# Tuning a nanobody against a Synechococcus nucleotidyltransferase domain

The target is a nucleotidyltransferase domain-containing protein from Synechococcus, and the binder is a 118-residue nanobody. Every structure here is a computed model, and every binding outcome is a prediction drawn from those models.

Target sequence: MSQDIAYKKSNKITPWAVTEAKIAQVLERLLLDGSSAKIIIFGSAVRGELQFANDLDLMVIEKNISNRYQEIIRLRKLLSDVLIPIDLVVTTEESFSERSLIPGTIEYQAALQGRVLYEAS

Starting nanobody: QVQLQESGGGLVQAGGSLRLSCAASAALSTGALLGWYRQAPGKERAAAAAALNGGDGRAADSVKGRFTISRDNAKNTVYLQMNSLKPEDTAVYYCAAFEIGDGFETYWGQGTQVTVSS

Here is the predicted structure of the unmutated complex.
């Protein structure tokens, strides 16, 4: 975990570097799972340096979440065989719509500079 | 700009089979994600099967063992083989392609109706 951060700051390509194929695997798993209303990637993977990104900033937006902590655990298990570090944020459509308008929130960052991989409607 | 055209839908009795086809107007990248989605009346659209263009396919748990996605890259065509059909499989089936690269382009077909009678 700490070594991933060090590799990222050095801009070295690591065996767990983010690639288009790995992003497609993440999308495949989330789409077949069916709970995602919207999927956004953001951070360094979006800023045009995909081959040098050492983690994937991923926002999964769902219509309803009964227990956010358990949903994060469930989604991490779902994605566990994709060989990249994932900085996972799980939120609801309602929370995203409200917080994406507030500068300084993670939702604002995702909305402003992220790329939408999927949107149900 | 890629266009997707579904075909092969229709009326079939429970226990029967159908094969849906989705023709793409141009070749998709080998890293594209291809998928079949379905939407029953009054329900949200949900994935039935998906595959990386250069890889093996996977099916959603609700249809695992019954539905198989496959491709013919020479014809730019994706198939959904649906076996052991049940009335709850009645839906409009959509083909989709997700290009993962610069631009993150998504393409959807117009849909084809599948009706499974008891």
């Amino acid at each position: 975990m700490s070594q991933d951060i060090a590799y990222k700051k050095s801009n070295k390509i690591t065996p767990w570097a983010v690639t288009e194929a790995k992003i497609a695997q993440v999308l495949e798993r989330l789409l077949l799972d069916g709970s995602s209303a919207k999927i956004i990637i953001f951070g360094s993977a979006v800023r045009g340096e995909l081959q040098f990104a050492n983690d994937l900033d991923l926002m999964v937006i769902e219509k309803n979440i009964s227990n956010r902590y358990q949903e994060i655990i469930r989604l991490r298990k779902l994605l566990s065989d994709v060989l990249i570090p994932i900085d996972l944020v799980v939120t609801t459509e309602e929370s995203f719509s409200e917080r994406s308008l507030i500068p300084g929130t993670i939702e604002y960052q995702a909305a402003l500079q992220g790329r939408v991989l999927y949107e149900a409607s | 700009q890629v266009q997707l055209q579904e075909s092969g839908g229709g009326l079939v009795q429970a226990g029967g089979s159908l094969r849906l086809s989705c023709a793409a107007s141009a070749a998709l990248s080998t890293g594209a994600l291809l998928g079949w989605y379905r939407q029953a009346p009054g329900k949200e659209r949900a994935a039935a099967a998906a595959a990386l263009n250069g890889g093996d396919g996977r099916a959603a748990d609700s249809v695992k063992g019954r539905f198989t996605i496959s491709r013919d890259n020479a014809k730019n065509t994706v198939y959904l083989q649906m076996n052991s059909l049940k009335p709850e499989d009645t839906a409009v089936y959509y083909c989709a392609a997700f290009e993962i690269g610069d631009g993150f382009e998504t393409y959807w077909g117009q849909g084809t109706q599948v009706t499974v009678s008891s």

Numbering runs sequentially along each chain, without an antibody scheme. Mutations are always in the nanobody.

The starting design lies along the target helix spanning Glu20 to Leu32. The nanobody meets it with Leu33 from CDR1, Ala50, Leu52 and Arg58 from CDR2, Phe98 and Ile100 from CDR3, and the framework's Tyr37 and Ala47. Phe98 and Phe104 also reach a target strand carrying Arg115, Leu117 and Tyr118, while framework Glu44 forms a salt bridge with target Lys63. This design is the current lead as we begin.

## 1. Positions 101 and 105

With serine in place of Gly101 and arginine in place of Glu105, predicted affinity stays about the same. Both sit in CDR3. Position 101 only grazes target Glu20 before and after, and 105 has no lasting contact with either charge. The current lead stands.

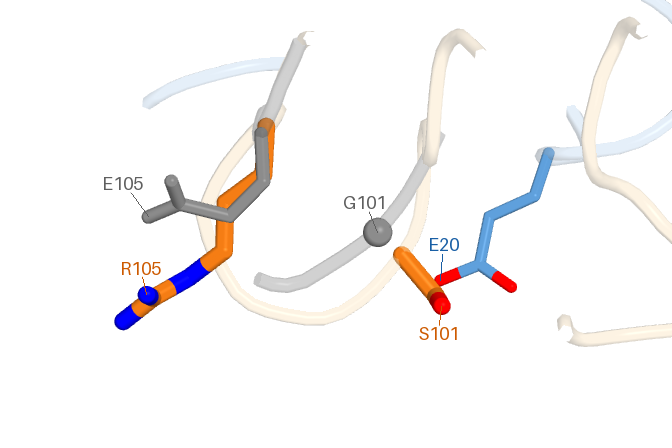
Ser101 and Arg105 with target Glu20; close-ups show old side chains in gray, new ones in orange and target residues in blue. Dashes in these pictures mark polar contacts in a single prediction; a bond that most other predictions lack is treated as absent in the text.

## 2. Position 98

With isoleucine in place of Phe98, modelled binding seems far stronger than for the current lead. The CDR3 ring lay against target Leu27, Leu31 and Tyr118, whereas isoleucine touches Leu117.

Elsewhere, nanobody Tyr37 gains target Tyr118, Leu52 gains target Glu28, and Thr106 hydrogen-bonds to the backbone of target Leu117. The smaller side chain may let the surrounding surfaces settle together. This becomes the current lead.

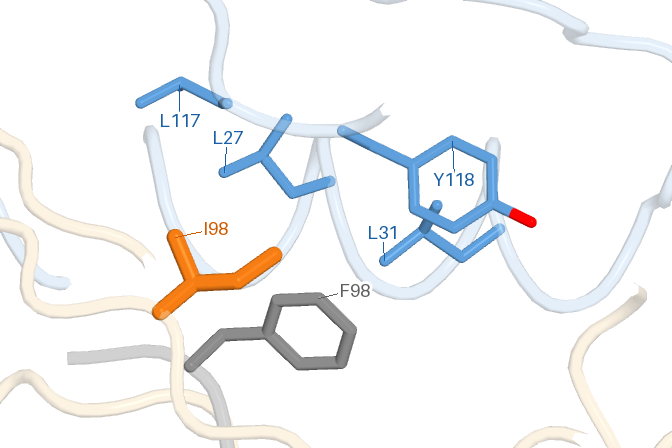
Isoleucine in place of Phe98, with target Leu27, Leu31, Leu117 and Tyr118.

## 3. Position 105

Lysine in place of Glu105 is expected to leave the complex about as stable. Neither side chain keeps hold of the target, so the charge reversal probably has little to act on. It is not carried forward.

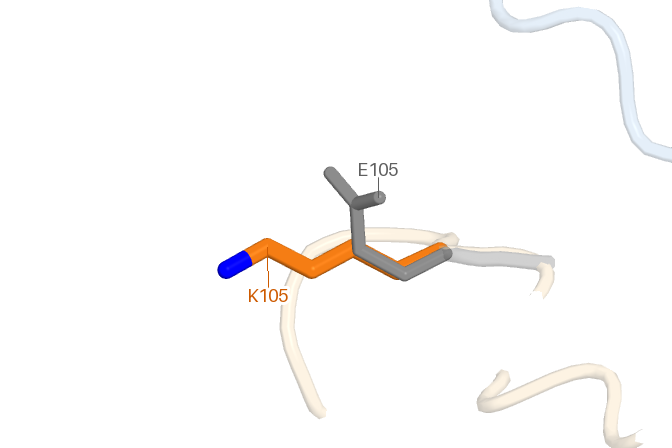
Lysine in place of Glu105, with no target residue close enough to draw.

## 4. Position 101

With serine in place of Gly101 alone, the nanobody is predicted to bind much like the current lead. The added hydroxyl leaves the faint contact with target Glu20 as it was, and glycine stays.

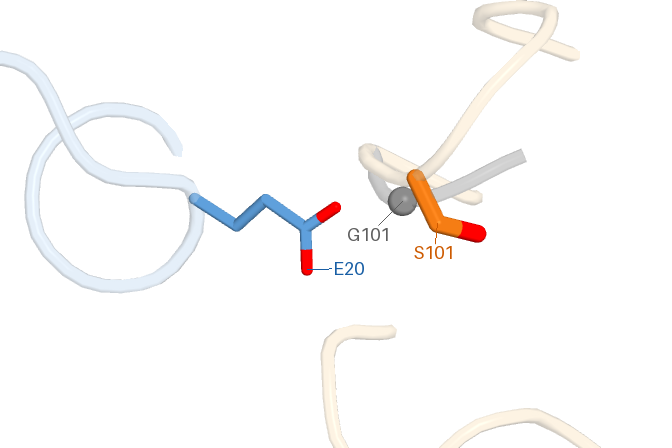
Serine in place of Gly101, beside target Glu20.

## 5. Positions 30 and 105

For serine in place of Thr30 and lysine in place of Glu105, the computed call is flat. Neither the CDR1 position nor the CDR3 one engages the target steadily, before or after. Both mutations are set aside.

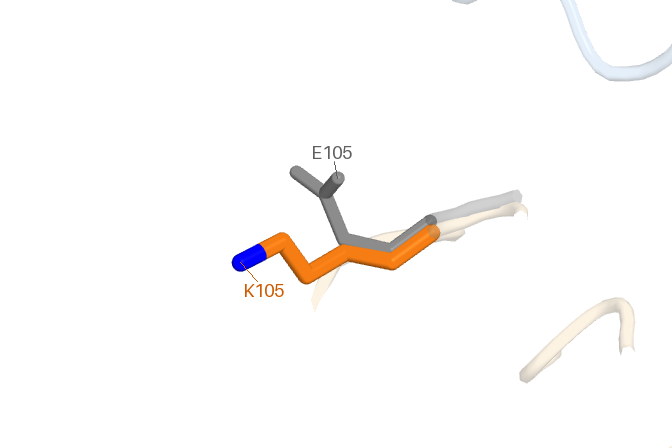
Lysine in place of Glu105, with no target residue in drawing range.

## 6. Position 100

Glutamate in place of Ile100 is predicted to be strongly destabilizing. The CDR3 isoleucine rests on target Glu20, Ile23 and Ala24, and with glutamate the model finds no reliable binding arrangement. A likely reason is that a negative charge suits neither this greasy patch nor the acidic neighbor on the helix. Isoleucine stays.

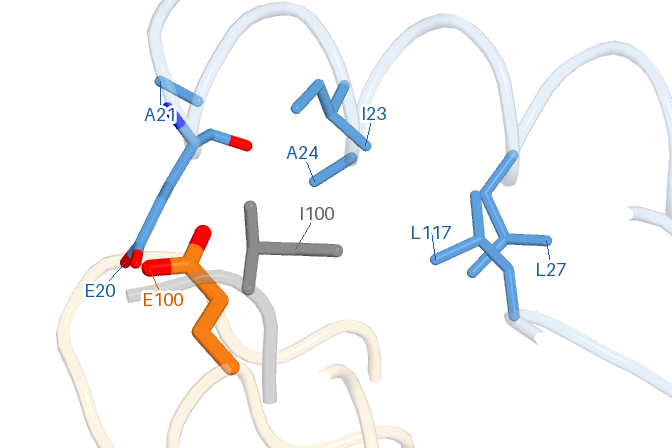
Glutamate in place of Ile100, with target residues including Glu20, Ile23, Ala24 and Leu27.

## 7. Positions 33 and 52

With asparagine in place of Leu33 and phenylalanine in place of Leu52, predicted affinity drops sharply. Leu33 covered target Leu27 and Glu28, while Leu52 covered target Ala24, Gln25 and Glu28. The candidate cannot be placed on the target with confidence and is dropped. Lost hydrophobic contact at 33, added bulk at 52, or both could be responsible.

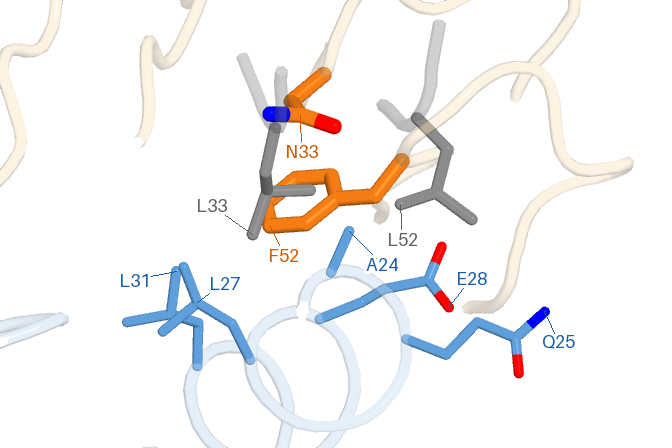
Asn33 and Phe52, with target Ala24, Gln25, Leu27, Glu28 and Leu31.

## 8. Position 30

With serine in place of Thr30 alone, modelled binding seems level with the current lead. The swap removes a methyl group from a residue with no steady target contact, and it is not kept.

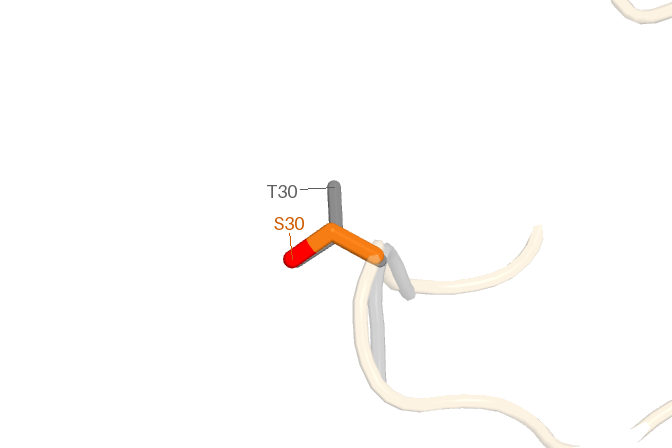
Serine in place of Thr30, with no target residue near enough to show.

## 9. Position 50

Phenylalanine in place of Ala50 is expected to weaken the complex. The small CDR2 alanine sits against target Leu32, but the ring only brushes target Glu28, Leu31 and Leu32.

Nanobody Tyr37 loses target Leu31, Glu44 loses its packing on target Lys63, and Gly103 loses a backbone hydrogen bond to target Arg115. Such scattered losses suggest that the ring props the surfaces apart. The current lead keeps alanine.

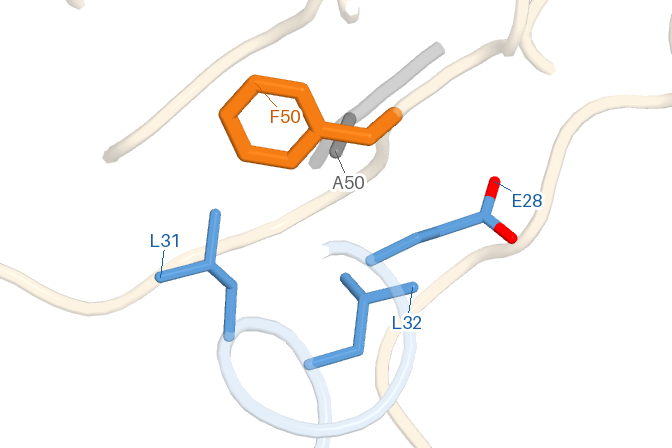
Phenylalanine in place of Ala50, with target Glu28, Leu31 and Leu32.

## 10. Position 98

With tyrosine in place of Ile98, the nanobody is predicted to bind far more loosely. The ring trades target Leu117 for Leu27 and Leu31, much where phenylalanine sat. Nanobody Tyr37 loses target Tyr118, Glu44 no longer packs against target Lys63, and Thr106 loses its hydrogen bond to the strand.

Both aromatics tried here thus seem to make contacts of their own at their neighbors' expense. Isoleucine stays.

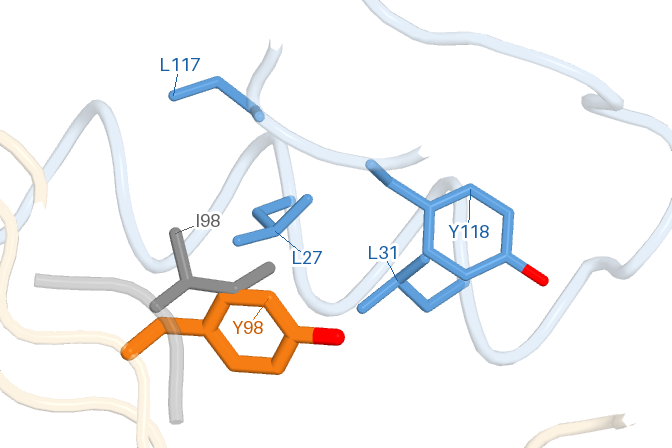
Tyrosine in place of Ile98, with target Leu27, Leu31, Leu117 and Tyr118.

## 11. Positions 56, 101 and 102

For proline in place of Asp56, serine in place of Gly101 and proline in place of Asp102, the computed call is that binding is up. In CDR2, position 56 gives up a faint contact with target Glu28. In CDR3, Ser101 now rests on target Glu20 and Leu50, and Pro102 skims Glu20. Nanobody Ile100 loses target Ala24, and Phe104 loses target Leu117.

Serine alone made little difference, so one or both prolines probably matter, perhaps by stiffening loops or removing negative charge near an acidic helix. All three mutations enter the current lead.

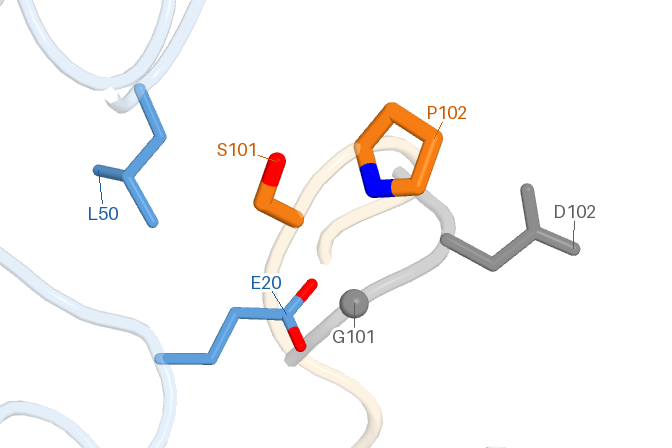
Ser101 and Pro102, with target Glu20 and Leu50.

## 12. Position 30

On this new lead, serine in place of Thr30 is predicted to be neutral for binding. The position still has no lasting target contact, and threonine remains.

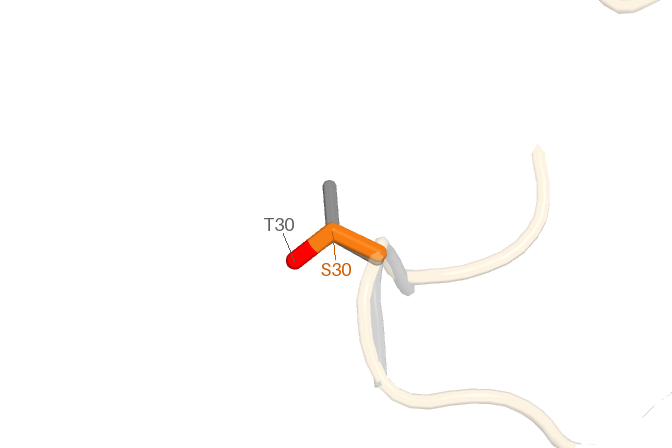
Serine in place of Thr30, again with no target residue close enough to draw.

## 13. Position 52

With threonine in place of Leu52, predicted affinity holds about steady. The smaller, more polar residue meets the same target Ala24, Gln25 and Glu28, so this partly polar patch apparently does not require leucine. The current lead is unchanged.

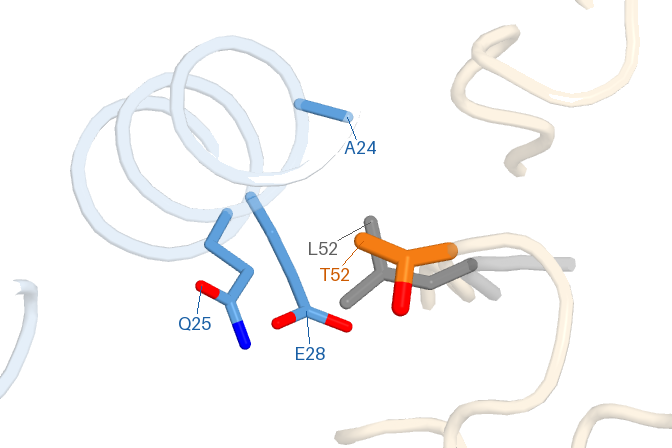
Threonine in place of Leu52, with target Ala24, Gln25 and Glu28.

## 14. Positions 31 and 50

With phenylalanine in place of Gly31 and isoleucine in place of Ala50, modelled binding seems stronger than for the current lead. Gly31 in CDR1 grazed target Glu20 and Ala24, while Phe31 has no steady contact. Ile50 extends from target Leu32 to cover Glu28 and Leu31 too.

Nanobody Ala32 gains target Glu20, and Leu33 and Ile100 gain target Ala24. In exchange, Ala47, Arg58 and Ile98 lose packing on target Leu32, Glu28 and Leu117, respectively. Isoleucine may fill a space too tight for a ring, though Phe31 could help by reshaping CDR1. The credit cannot be divided, and both join the current lead.

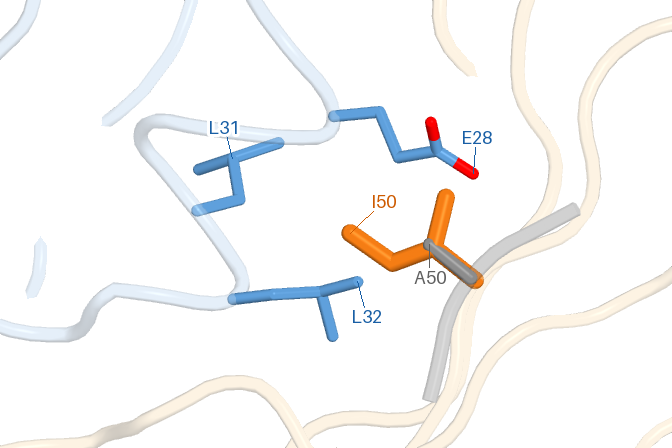
Isoleucine in place of Ala50, with target Glu28, Leu31 and Leu32.

## 15. Positions 52 and 99

Tyrosine in place of Leu52, together with valine in place of Glu99, is expected to weaken the complex. Tyrosine keeps target Ala24, Gln25 and Glu28, while CDR3 position 99 loses a slight touch on target Leu117. Nanobody Ala47 regains target Leu32, but Ile100 loses target Leu27. These modest shifts do not clearly explain the decline, and neither mutation is kept.

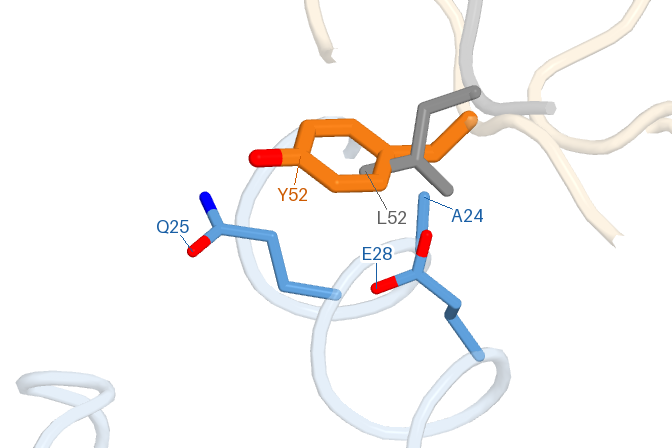
Tyrosine in place of Leu52, with target Ala24, Gln25 and Glu28.

## 16. Position 52

With lysine in place of Leu52, the nanobody is predicted to bind about as tightly as the current lead. Lysine retains leucine's partners and adds a salt bridge to target Glu28, while nanobody Ile50 loses contact with that glutamate. The ion pair may only repay that loss and the cost of shedding water. Leucine stays.

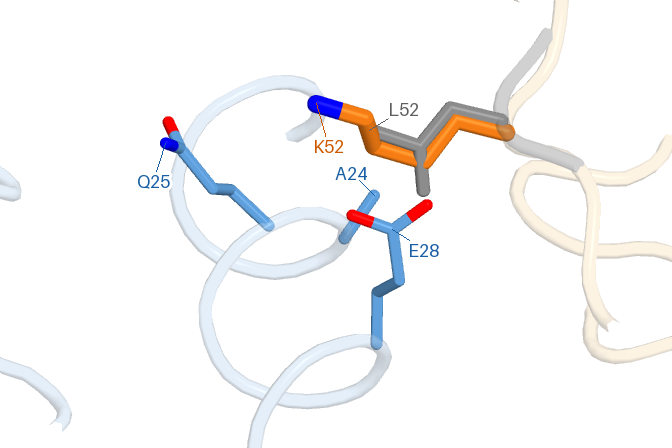
Lysine in place of Leu52, with target Ala24, Gln25 and Glu28.

## 17. Positions 100, 104 and 106

For leucine in place of Ile100, tyrosine in place of Phe104 and aspartate in place of Thr106, all in CDR3, the computed call is sharply down. Leu100 keeps target Glu20, Ile23 and Ala24 but loses Leu27. Tyr104 leaves target Val46 to lie along Arg115, Val116 and Leu117, hydrogen-bonding to the Leu117 backbone as Thr106 did. Asp106 has no steady contact.

Nanobody Ser101 gains a backbone hydrogen bond to target Glu20, but Tyr37 loses target Leu31 and Tyr118, and Arg45 loses its hydrogen bond to the target Glu119 backbone. The framework's grip appears to slip, though no single mutation can be blamed. All three are dropped.

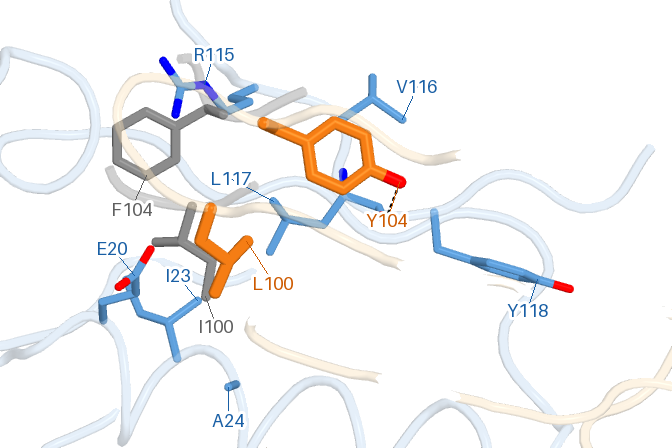
Leu100 and Tyr104, with target residues including Glu20, Ile23, Arg115 and Leu117.

## 18. Positions 50 and 104

Valine in place of Ile50, with methionine in place of Phe104, is predicted to be roughly neutral. Valine keeps target Glu28 and Leu32 but misses Leu31. Methionine keeps target Arg115 and exchanges Val46 for Ile41 and Ala45. Nanobody Arg58 gains packing on target Glu28 and Ile98 on target Leu27, while Leu33 loses target Ala24 and Ile100 loses target Leu27. The trades seem to balance, and the current lead stands.

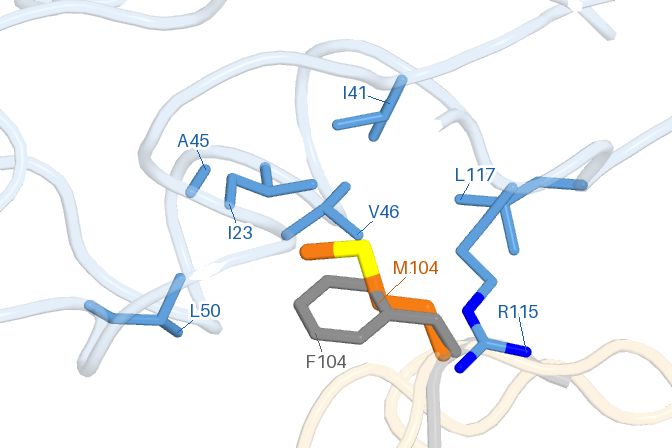
Methionine in place of Phe104, with target residues including Ile41, Ala45, Val46 and Arg115.

## The final design

The best design is candidate 14, carrying Phe31, Ile50, Pro56, Ile98, Ser101 and Pro102. It is predicted to bind far better than the start, with a confidently modelled interface.

Final nanobody: QVQLQESGGGLVQAGGSLRLSCAASAALSTFALLGWYRQAPGKERAAAAIALNGGPGRAADSVKGRFTISRDNAKNTVYLQMNSLKPEDTAVYYCAAIEISPGFETYWGQGTQVTVSS

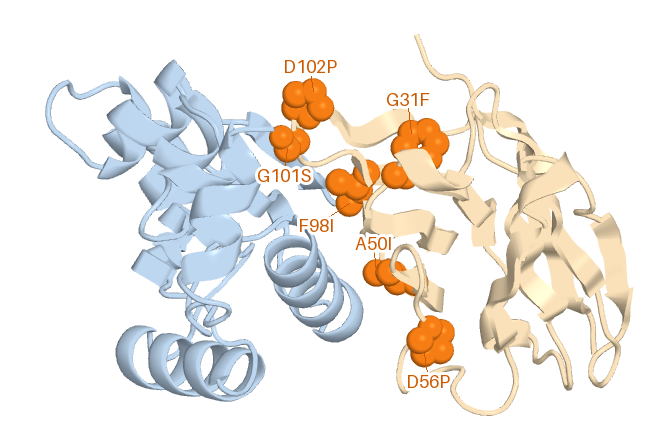
The final complex, with the target in pale blue, the nanobody in pale orange and side chains that differ from the start as orange spheres.

## What this target wants

Along the target's Glu20 to Leu32 helix, the predictions favor aliphatic side chains: isoleucine at nanobody position 100, leucine at 33, and isoleucine or perhaps valine at 50. Position 52 accepts leucine, threonine or lysine, and Arg58 pairs with target Glu28. The clearest single gain comes from isoleucine at 98, which ends with no steady target contact and probably helps by leaving room.

Along the target's strand, the favored design keeps hydrogen bonds from nanobody Arg45, Gly103 and Thr106, with Tyr37 and Trp108 against target Tyr118. Nearby, Glu44 pairs with target Lys63, and position 104 appears to suit a hydrophobic phenylalanine or methionine. Pro56, Ser101 and Pro102 are favored as a set, while the swaps at 30 and 105 offer little.

The predictions argue against aromatic rings at 50 and 98 and glutamate at 100. Rings at 52, asparagine at 33 and the Leu100, Tyr104 and Asp106 combination also call for caution, though none of those mutations was tested alone.